The starting design was an antibody Fv set against a helical surface of a bacterial DUF86 domain-containing protein. All structures and outcomes described here were computed, and none was measured.

Target: MPIKKQVVQEKLVKIRNMMDRIENMDFTEEEFGEDLDIQDLLVFRLEQATEAAIDIATHIISAKKLPRPENLKGLFEVLGEGKILTGETAEAMIKAVGFRNIAVHEYDDVKFDIKRVYGDYKDDVRDLKRFCAEVVEILEKE

Starting design: VH: EVQLVESGGGLVQPGGSLRLSCAASGYTIGGYIMHWVRQAPGKGLEWIGGIYTSYGGKIFSPKFKGRFTISADTSKNTAYLQMNSLRAEDTAVYYCARDRLLFALEYWGQGTLVTVSS VL: DIQMTQSPSSLSASVGDRVTITCRASSSLFVFFLHWYQQKPGKAPKLLIYSASKLYSGVPSRFSGSRSGTDFTLTISSLQPEDFATYYCQQADSGTTFGQGTKVEIK

This is the structural model for those sequences.
């Protein structure tokens, strides 16, 4: 079955919206550490973008009749091994799934490492934007 | 065919306000980003900001936050730029433009002139 | 935001000349987010090249784009009368920023 371009495009818009809104936030490291609302917004936006990326990966695997992996990280392993995504992007998306799994299950837990979120989020945004660009190239070839 | 038509420009006094409209035809604005870009006479292009029309999310160049707001009305297929506390330096042609998901601005309106002068 | 320094600010050239315009990014950016525009007096800009090197629909093959490090280059291999215009680069990797423009004039 061919990829449903409209479905993928809607998910791409969601990812870019979340990432651009993160970049438009204005806070210092101190403000981030002290303001739970800023923390909640940043984590929420990263999680929502990762969910949309998971939806895109799932759709591509189904459309190309690739084996469905046992877990969400496997989605991006399959796409990287199949050279549908670059290795760098596939690795970055596997890390994003890891973050999403922790955020879904442990966000309100005292053990959740919000300082690591602050240290990584700029690179995470950059990686998700690269994923979007590579998916757009896939849609153009289909 | 996709078309964007700006309107609402004109002469306004310093400190005044003006709302520009960008009417879209040939597509539905939901699912795309609408950008505003301005160009002062004889000067280069300056990005103001954009709106994700399906989600209502807005992004602005740091220069313009606070004085300008962007909105959209999907039932009218139209985006808006609200400009407040206008200054002479805001005199420019204002364009709306639709992107291709990578902020490559593929469709532009014709522009509308705003002149801020006493 | 990433700043784009465009050079030269203007140039004079003859029909048939090879023209090169450069934009330098203040920091590393993905080629996917670098775009080039052409603007004629009194008109809106037109997209020429997207993602550093991909020609937009309907753009003549004499236009090309390339990257070397943080330098992005627009080349017109053989200048035509309709190519006398102002050219802008745009980065969209972090926010979005245009170069200041390069005016190409007839010699």
């Amino acid at each position: 079955m061919p990829i449903k371009k409209q479905v993928v495009q809607e998910k791409l818009v969601k990812i870019r919206n979340m990432m651009d809104r993160i970049e438009n936030m204005d806070f210092t490291e101190e403000e981030f550490g002290e303001d739970l609302d800023i923390q909640d917004l940043l984590v929420f936006r990263l999680e929502q973008a990762t969910e949309a990326a998971i939806d895109i990966a799932t759709h591509i695997i189904s459309a190309k009749k690739l084996p469905r992996p046992e877990n969400l990280k496997g989605l991006f392993e399959v796409l990287g091994e199949g050279k549908i995504l670059t290795g760098e992007t596939a690795e970055a998306m596997i890390k994003a799934v890891g973050f999403r799994n922790i955020a879904v299950h442990e966000y309100d837990d005292v053990k959740f490492d919000i300082k690591r979120v602050y240290g990584d989020y700029k690179d995470d945004v950059r990686d998700l934007k690269r994923f979007c660009a590579e998916v757009v190239e896939i849609l153009e070839k289909e | 065919e996709v078309q964007l038509v700006e309107s609402g420009g004109g002469l306004v006094q310093p400190g005044g306000s003006l709302r520009l409209s960008c009417a879209a035809s040939g597509y539905t604005i939901g699912g795309y980003i609408m950008h505003w870009v301005r160009q002062a006479p004889g000067k280069g292009l300056e990005w103001i900001g954009g709106i994700y029309t399906s989600y209502g999310g807005k992004i602005f160049s740091p220069k313009f936050k606070g004085r300008f707001t962007i909105s959209a009305d999907t039932s009218k297929n139209t985006a808006y730029l609200q400009m407040n506390s206008l200054r002479a330096e805001d005199t420019a042609v204002y364009y709306c433009a639709r992107d291709r998901l990578l902020f490559a601005l593929e469709y532009w309106g014709q522009g509308t002139l705003v002149t801020v002068s006493s | 935001d990433i700043q784009m320094t465009q050079s030269p600010s203007s140039l004079s050239a003859s029909v048939g000349d090879r023209v090169t315009i450069t934009c330098r990014a203040s920091s590393s950016l993905f080629v996917f987010f670098l775009h080039w525009y052409q603007q004629k007096p009194g008109k809106a800009p037109k997209l020429l090249i997207y993602s550093a090197s991909k020609l937009y629909s309907g753009v003549p093959s004499r236009f090309s784009g390339s990257r070397s490090g943080t330098d992005f280059t627009l080349t017109i291999s053989s200048l035509q009368p309709e190519d006398f215009a102002t050219y802008y680069c745009q980065q969209a990797d972090s926010g979005t920023t245009f170069g200041q423009g390069t005016k190409v004039e007839i010699k």

Numbering runs sequentially along each chain. Heavy CDR-H2 lay along the target between V13 and N24, while CDR-H3 set heavy L101, L102 and F103 against target Q9, V136, A133, R16 and D20. Light F30, F32 and F33 covered the target from R126 to E137, with salt bridges nearby. Each mutant was compared with the reference, the best design up to that point, which was initially this one.

The first mutant, heavy I59S, was predicted to destabilize binding. In CDR-H2 the isoleucine had rested against target D20 and N24, whereas serine made no lasting contact. Heavy Y52 also lost its packing against target D20, although heavy I33 gained target V13. A small polar side chain was probably too short to cover this stretch of helix.

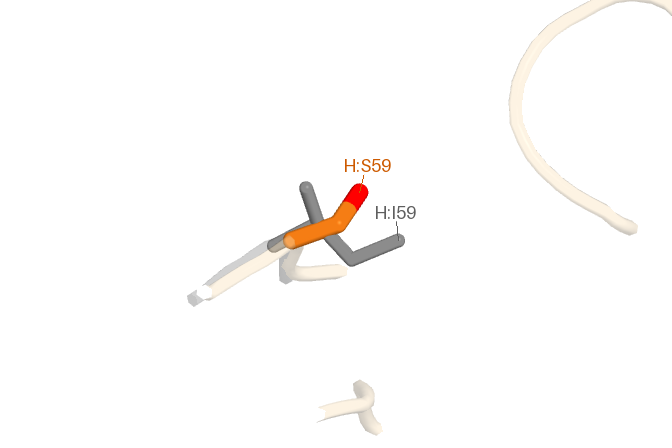
Heavy I59S, with the old binder overlaid on the new pose and no target residue near enough to draw; close-ups show old side chains in gray, new ones in orange and target residues in blue. Dashes in these pictures mark polar contacts in a single prediction; the discussion ignores those that don't recur across predictions.

Binding-wise, the heavy Y55N mutant was modelled as essentially unchanged. This CDR-H2 tyrosine had leaned on target V13 and K14, and asparagine only grazed target N17. Heavy Y52 again slipped off target D20, but heavy I33 reached target V13 and light Y50 reached target E140, which may have compensated. The edit was not kept.

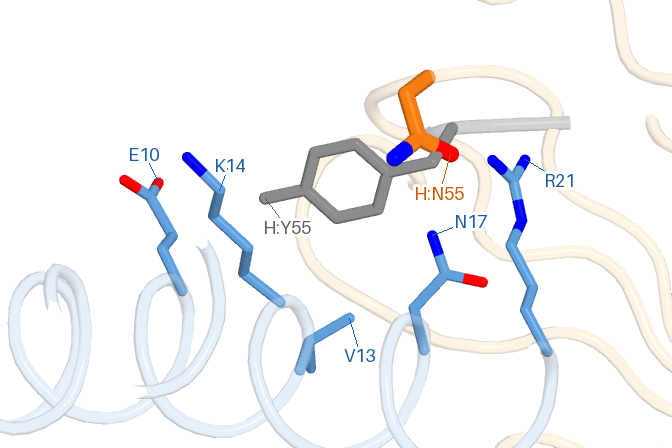
Heavy Y55N with target E10, V13, K14, N17 and R21.

Heavy Y52L + heavy Y55N + light F30L did not appreciably alter predicted affinity. Heavy Y52 had lain against target R16, N17 and D20 and hydrogen-bonded to the last. Leucine, lacking a hydroxyl, sat by target E10 and V13 instead, and heavy N55 held nothing. In CDR-L1, light L30 kept target R126 and R130 and added K129. Light D93 came close to target E23, an unfavorable pairing of like charges. Gains and losses may have cancelled, and the reference stayed.

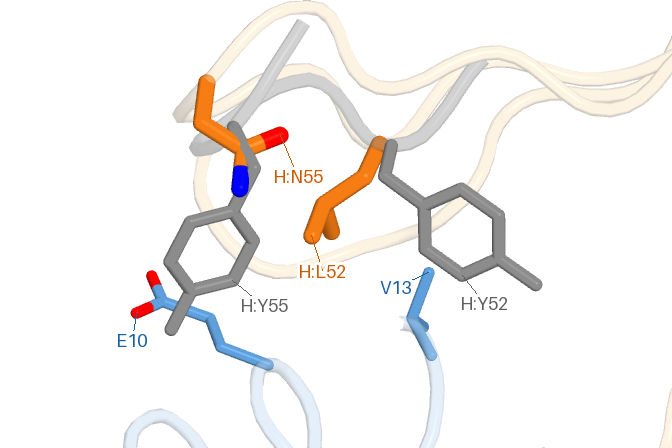
Heavy Y52L + heavy Y55N with target E10 and V13, the old binder overlaid on the new pose.

Light F30L alone was a probable improvement in the model. Phenylalanine had spanned target R126 and R130, while leucine settled against just R130, and light Y50 gained target E140. Arginine offers a nonpolar stem beneath its charged tip, and a smaller, flexible side chain may have fitted it more comfortably than a ring. This mutant became the reference.

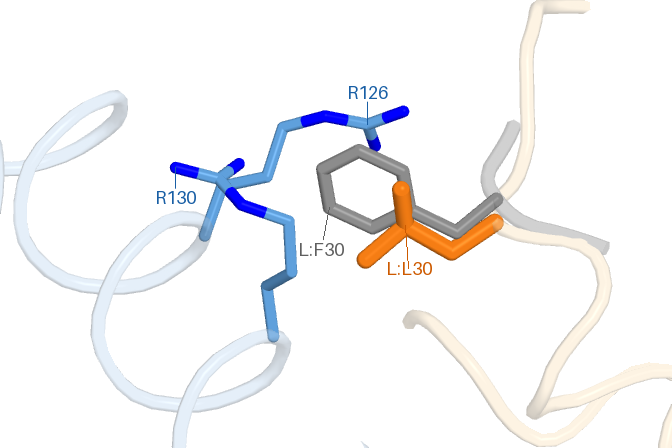
Light F30L with target R126 and R130.

The next edit, light L30G, came out as destabilizing for predicted binding. Removing the side chain removed the contact with target R130, and a new one between light F32 and target E134 did not make up for it. The position seemed to need some nonpolar bulk, and glycine may also have loosened the loop. Leucine stayed.

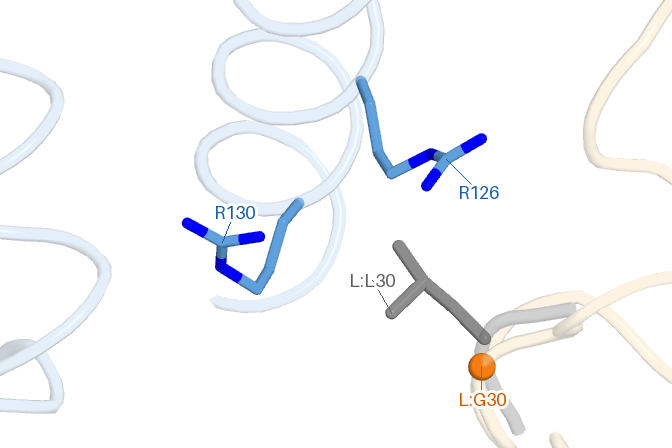
Light L30G with target R126 and R130.

For heavy I33L + heavy L101I + light L30F, computed binding was severely impaired. In CDR-H1, heavy position 33 lost its faint touch on target V13. In CDR-H3, heavy I101 kept target Q9 and V136 and added L12, while light F30 again spanned target R126 and R130. These contacts did not explain so large a drop. Undoing the helpful light F30L probably contributed, and isoleucine's branch near the backbone may have strained CDR-H3, but neither heavy edit was tested alone.

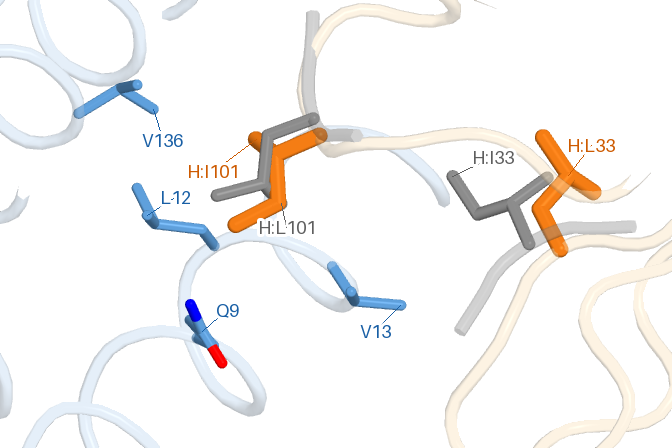
Heavy L101I + heavy I33L with target Q9, L12, V13 and V136.

Heavy G31S + heavy I33L + heavy Y55N left the expected affinity about where it was. In CDR-H1, serine brushed target Q6 and Q9 where glycine had brushed V13, and heavy L33 again lost touch with target V13. Heavy position 55 traded target V13 and K14 for a glancing contact with E10. None was kept, but their tolerance suggested that heavy I33L was not the main cause of the preceding drop.

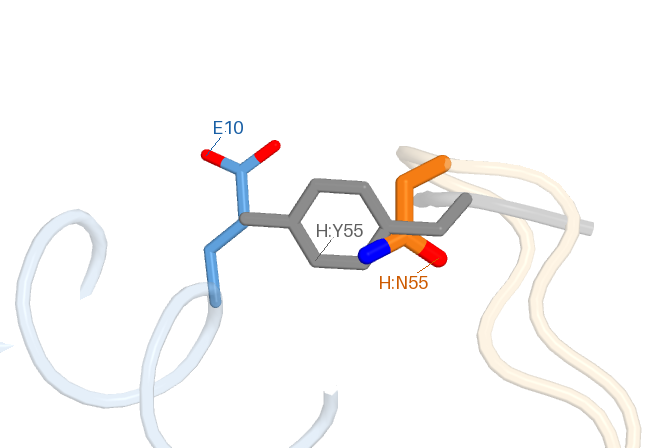
Heavy Y55N with target E10, the old binder overlaid on the new pose.

Heavy K58T was a probable wash by prediction. Neither lysine nor threonine at this CDR-H2 position engaged the target, so the lost charge presumably mattered little. A backbone hydrogen bond appeared between heavy G31 and target Q9 without shifting the outcome, and the reference was retained.

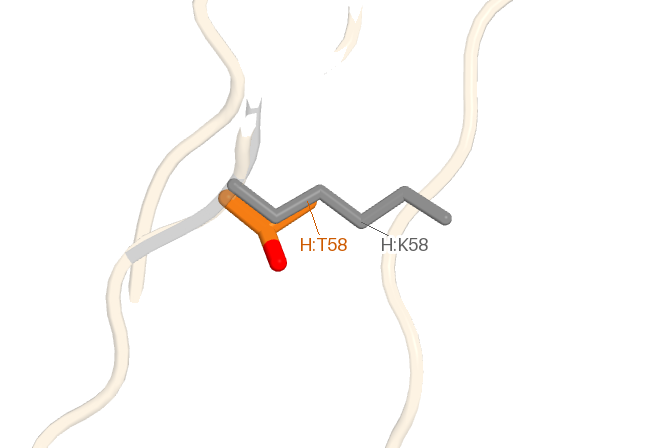
Heavy K58T, with no target residue near enough to draw.

The mutant heavy Y52L + heavy Y55N + light D93F was neutral for modelled binding. Heavy position 52 again gave up its hydrogen bond to target D20, moving to target Q9, E10 and V13, and heavy N55 only skimmed target E10. In CDR-L3, light F93 preserved the aspartate's backbone hydrogen bond to target K129 and added a ring against that lysine. Light S28 and S94 gained hydrogen bonds to target R126 and E23, respectively, but light Y50 and K54 both let go of target E140. The exchange looked even, and nothing was carried forward.

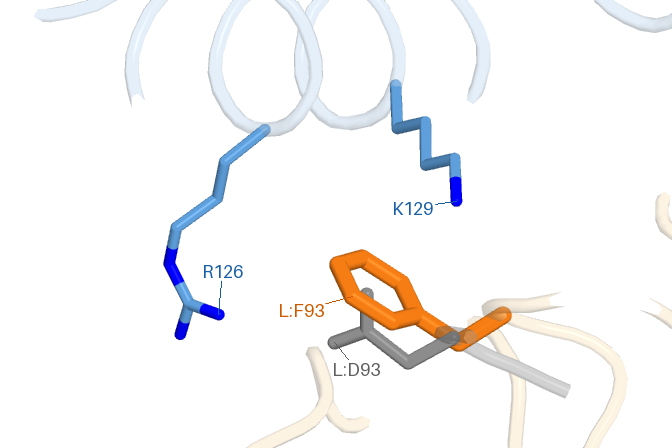
Light D93F with target R126 and K129.

With light L29V, predicted binding was much the same. Neither side chain held on to the target. This CDR-L1 position often points inward to support the loop, a job that another nonpolar residue could plausibly do. The reference kept its leucine.

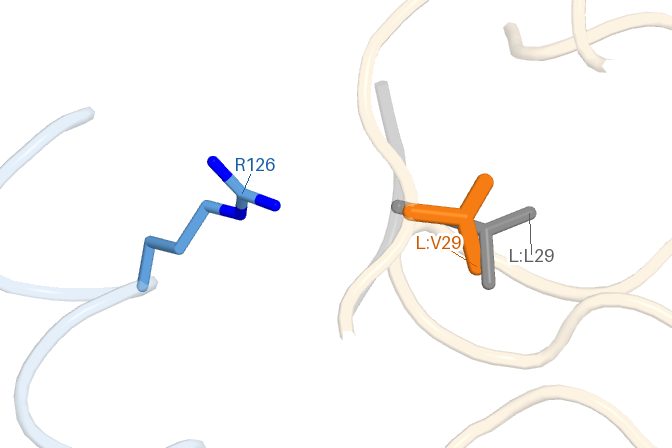
Light L29V with target R126.

Heavy G30L + heavy K58T + heavy R100N increased the computed affinity. Heavy positions 30 (CDR-H1) and 58 stayed clear of the target before and after. In CDR-H3, heavy R100 had formed a salt bridge with target E140, whereas asparagine just grazed target V136. Heavy G31 gained a backbone hydrogen bond to target Q9, and light L30 reached target K129. The salt bridge was evidently dispensable here, perhaps because exposed charge pairs compete with water. Heavy K58T had been neutral alone, which pointed to the other edits or the combination. All three entered the reference.

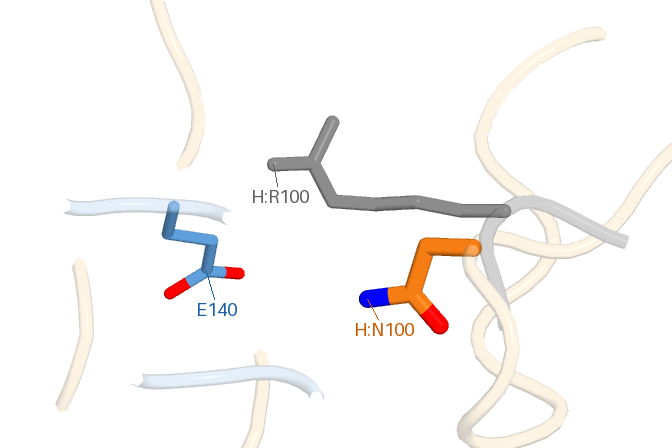
Heavy R100N with target E140.

Light L29D was a probable impairment of predicted binding. Leucine had only brushed target R126, and aspartate formed no salt bridge with it. Contacts shifted well away from the edit: heavy D99 and L101 engaged target R16, while heavy I33, Y52 and Y55 lost contacts with target V13, D20 and E10, respectively. A charge in a normally inward-facing position may have disturbed CDR-L1 and shifted the whole Fv. The edit was dropped.

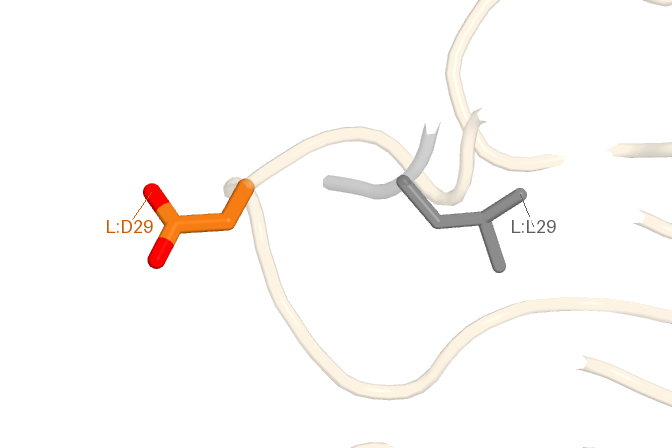
Light L29D, with the old binder overlaid on the new pose and no target residue near enough to draw.

Light L29F was predicted to be neutral for binding and was not adopted. The faint contact with target R126 disappeared, and light D93 gained a salt bridge to target K129, while light F32 lost target E137 and light K54 lost its bridge to target E140. Together with valine and aspartate, this suggested that nonpolar character mattered more than size here.

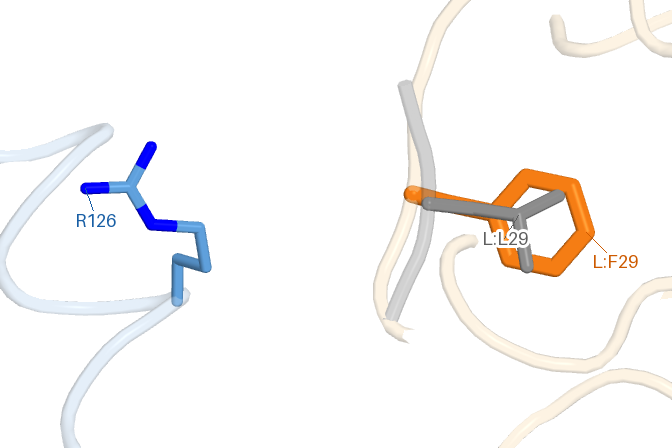
Light L29F with target R126.

Binding-wise, the heavy Y52P mutant was improved in the model. Tyrosine had covered target V13, R16, N17 and D20 and hydrogen-bonded to D20, whereas proline met only target N17. Around it, heavy G57 gained a backbone hydrogen bond to target N17 and heavy I59 reached target R21, while heavy Y55 left target V13. Proline restricts the backbone and may have shaped CDR-H2 to fit the helix, something leucine had not achieved in its combinations. This became the reference.

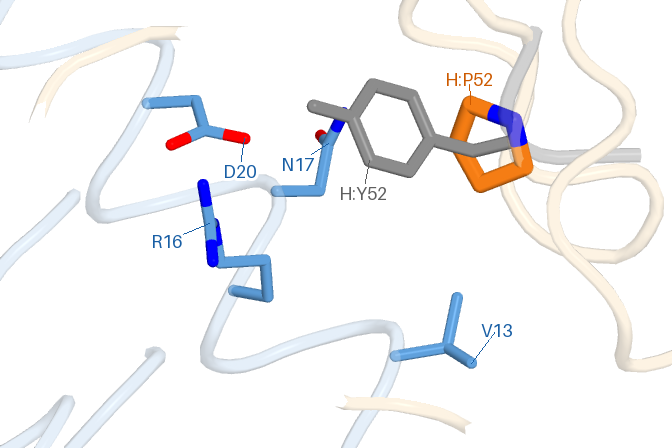
Heavy Y52P with target V13, R16, N17 and D20.

Heavy G31D + heavy I59L + light F32I sharply decreased predicted affinity. Heavy D31 lay against target Q6 and lacked glycine's backbone hydrogen bond to target Q9. Heavy L59 kept target D20 but lost R21, and in CDR-L1 light I32 kept target A133 but lost E137. The hydrogen bond from heavy G57 to target N17 also vanished, as did the contacts of heavy L101 with target V136 and light L30 with target R130. The interface loosened in several places, so no single edit could be blamed.

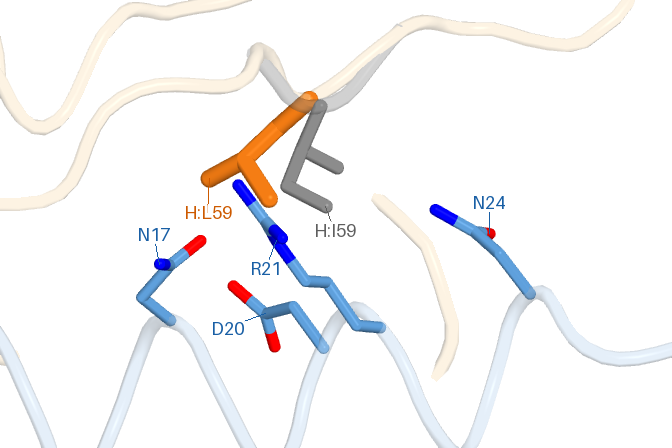
Heavy I59L with target N17, D20, R21 and N24.

The best design overall was therefore the heavy Y52P mutant, carrying heavy G30L + K58T + R100N and light F30L from earlier references. Its predicted binding was far better than the start's, and its interface was modelled with confidence.

Final design: VH: EVQLVESGGGLVQPGGSLRLSCAASGYTILGYIMHWVRQAPGKGLEWIGGIPTSYGGTIFSPKFKGRFTISADTSKNTAYLQMNSLRAEDTAVYYCARDNLLFALEYWGQGTLVTVSS VL: DIQMTQSPSSLSASVGDRVTITCRASSSLLVFFLHWYQQKPGKAPKLLIYSASKLYSGVPSRFSGSRSGTDFTLTISSLQPEDFATYYCQQADSGTTFGQGTKVEIK

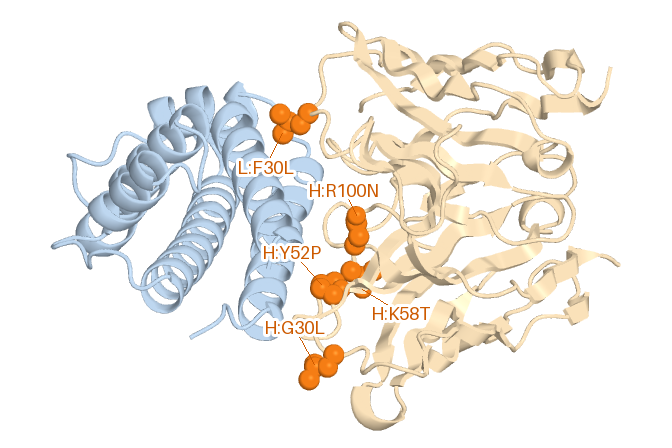
The final complex, with the target in pale blue, the binder in pale orange and side chains that differ from the start as orange spheres.

The predictions favored nonpolar side chains laid along this target's charged helices. Heavy L101, L102 and F103 formed the center, covering target Q9, V136, A133 and R16, with light F32 and F33 beside them at target A133, E137 and K129. Single edits supported leucine at light 30 against target R126 and R130, isoleucine at heavy 59 against target D20 and R21, and proline at heavy 52 beside target N17. Backbone hydrogen bonds tied heavy G31, heavy G57, light A92 and light D93 to target Q9, N17, R16 and K129, respectively. Light Y50 and K54 served the target's acidic edge at E137 and E140, without needing arginine at heavy 100. Heavy 55 and 58 were tolerant.

The predictions argued against glycine or phenylalanine at light 30, serine at heavy 59 and aspartate at light 29, where nonpolar residues of several sizes served. Heavy L101I, heavy G31D, heavy I59L and light F32I remained suspect, though only as members of combinations. Overall, the modelled target favored well-fitted loops and side chains of suitable shape over extra bulk or charge.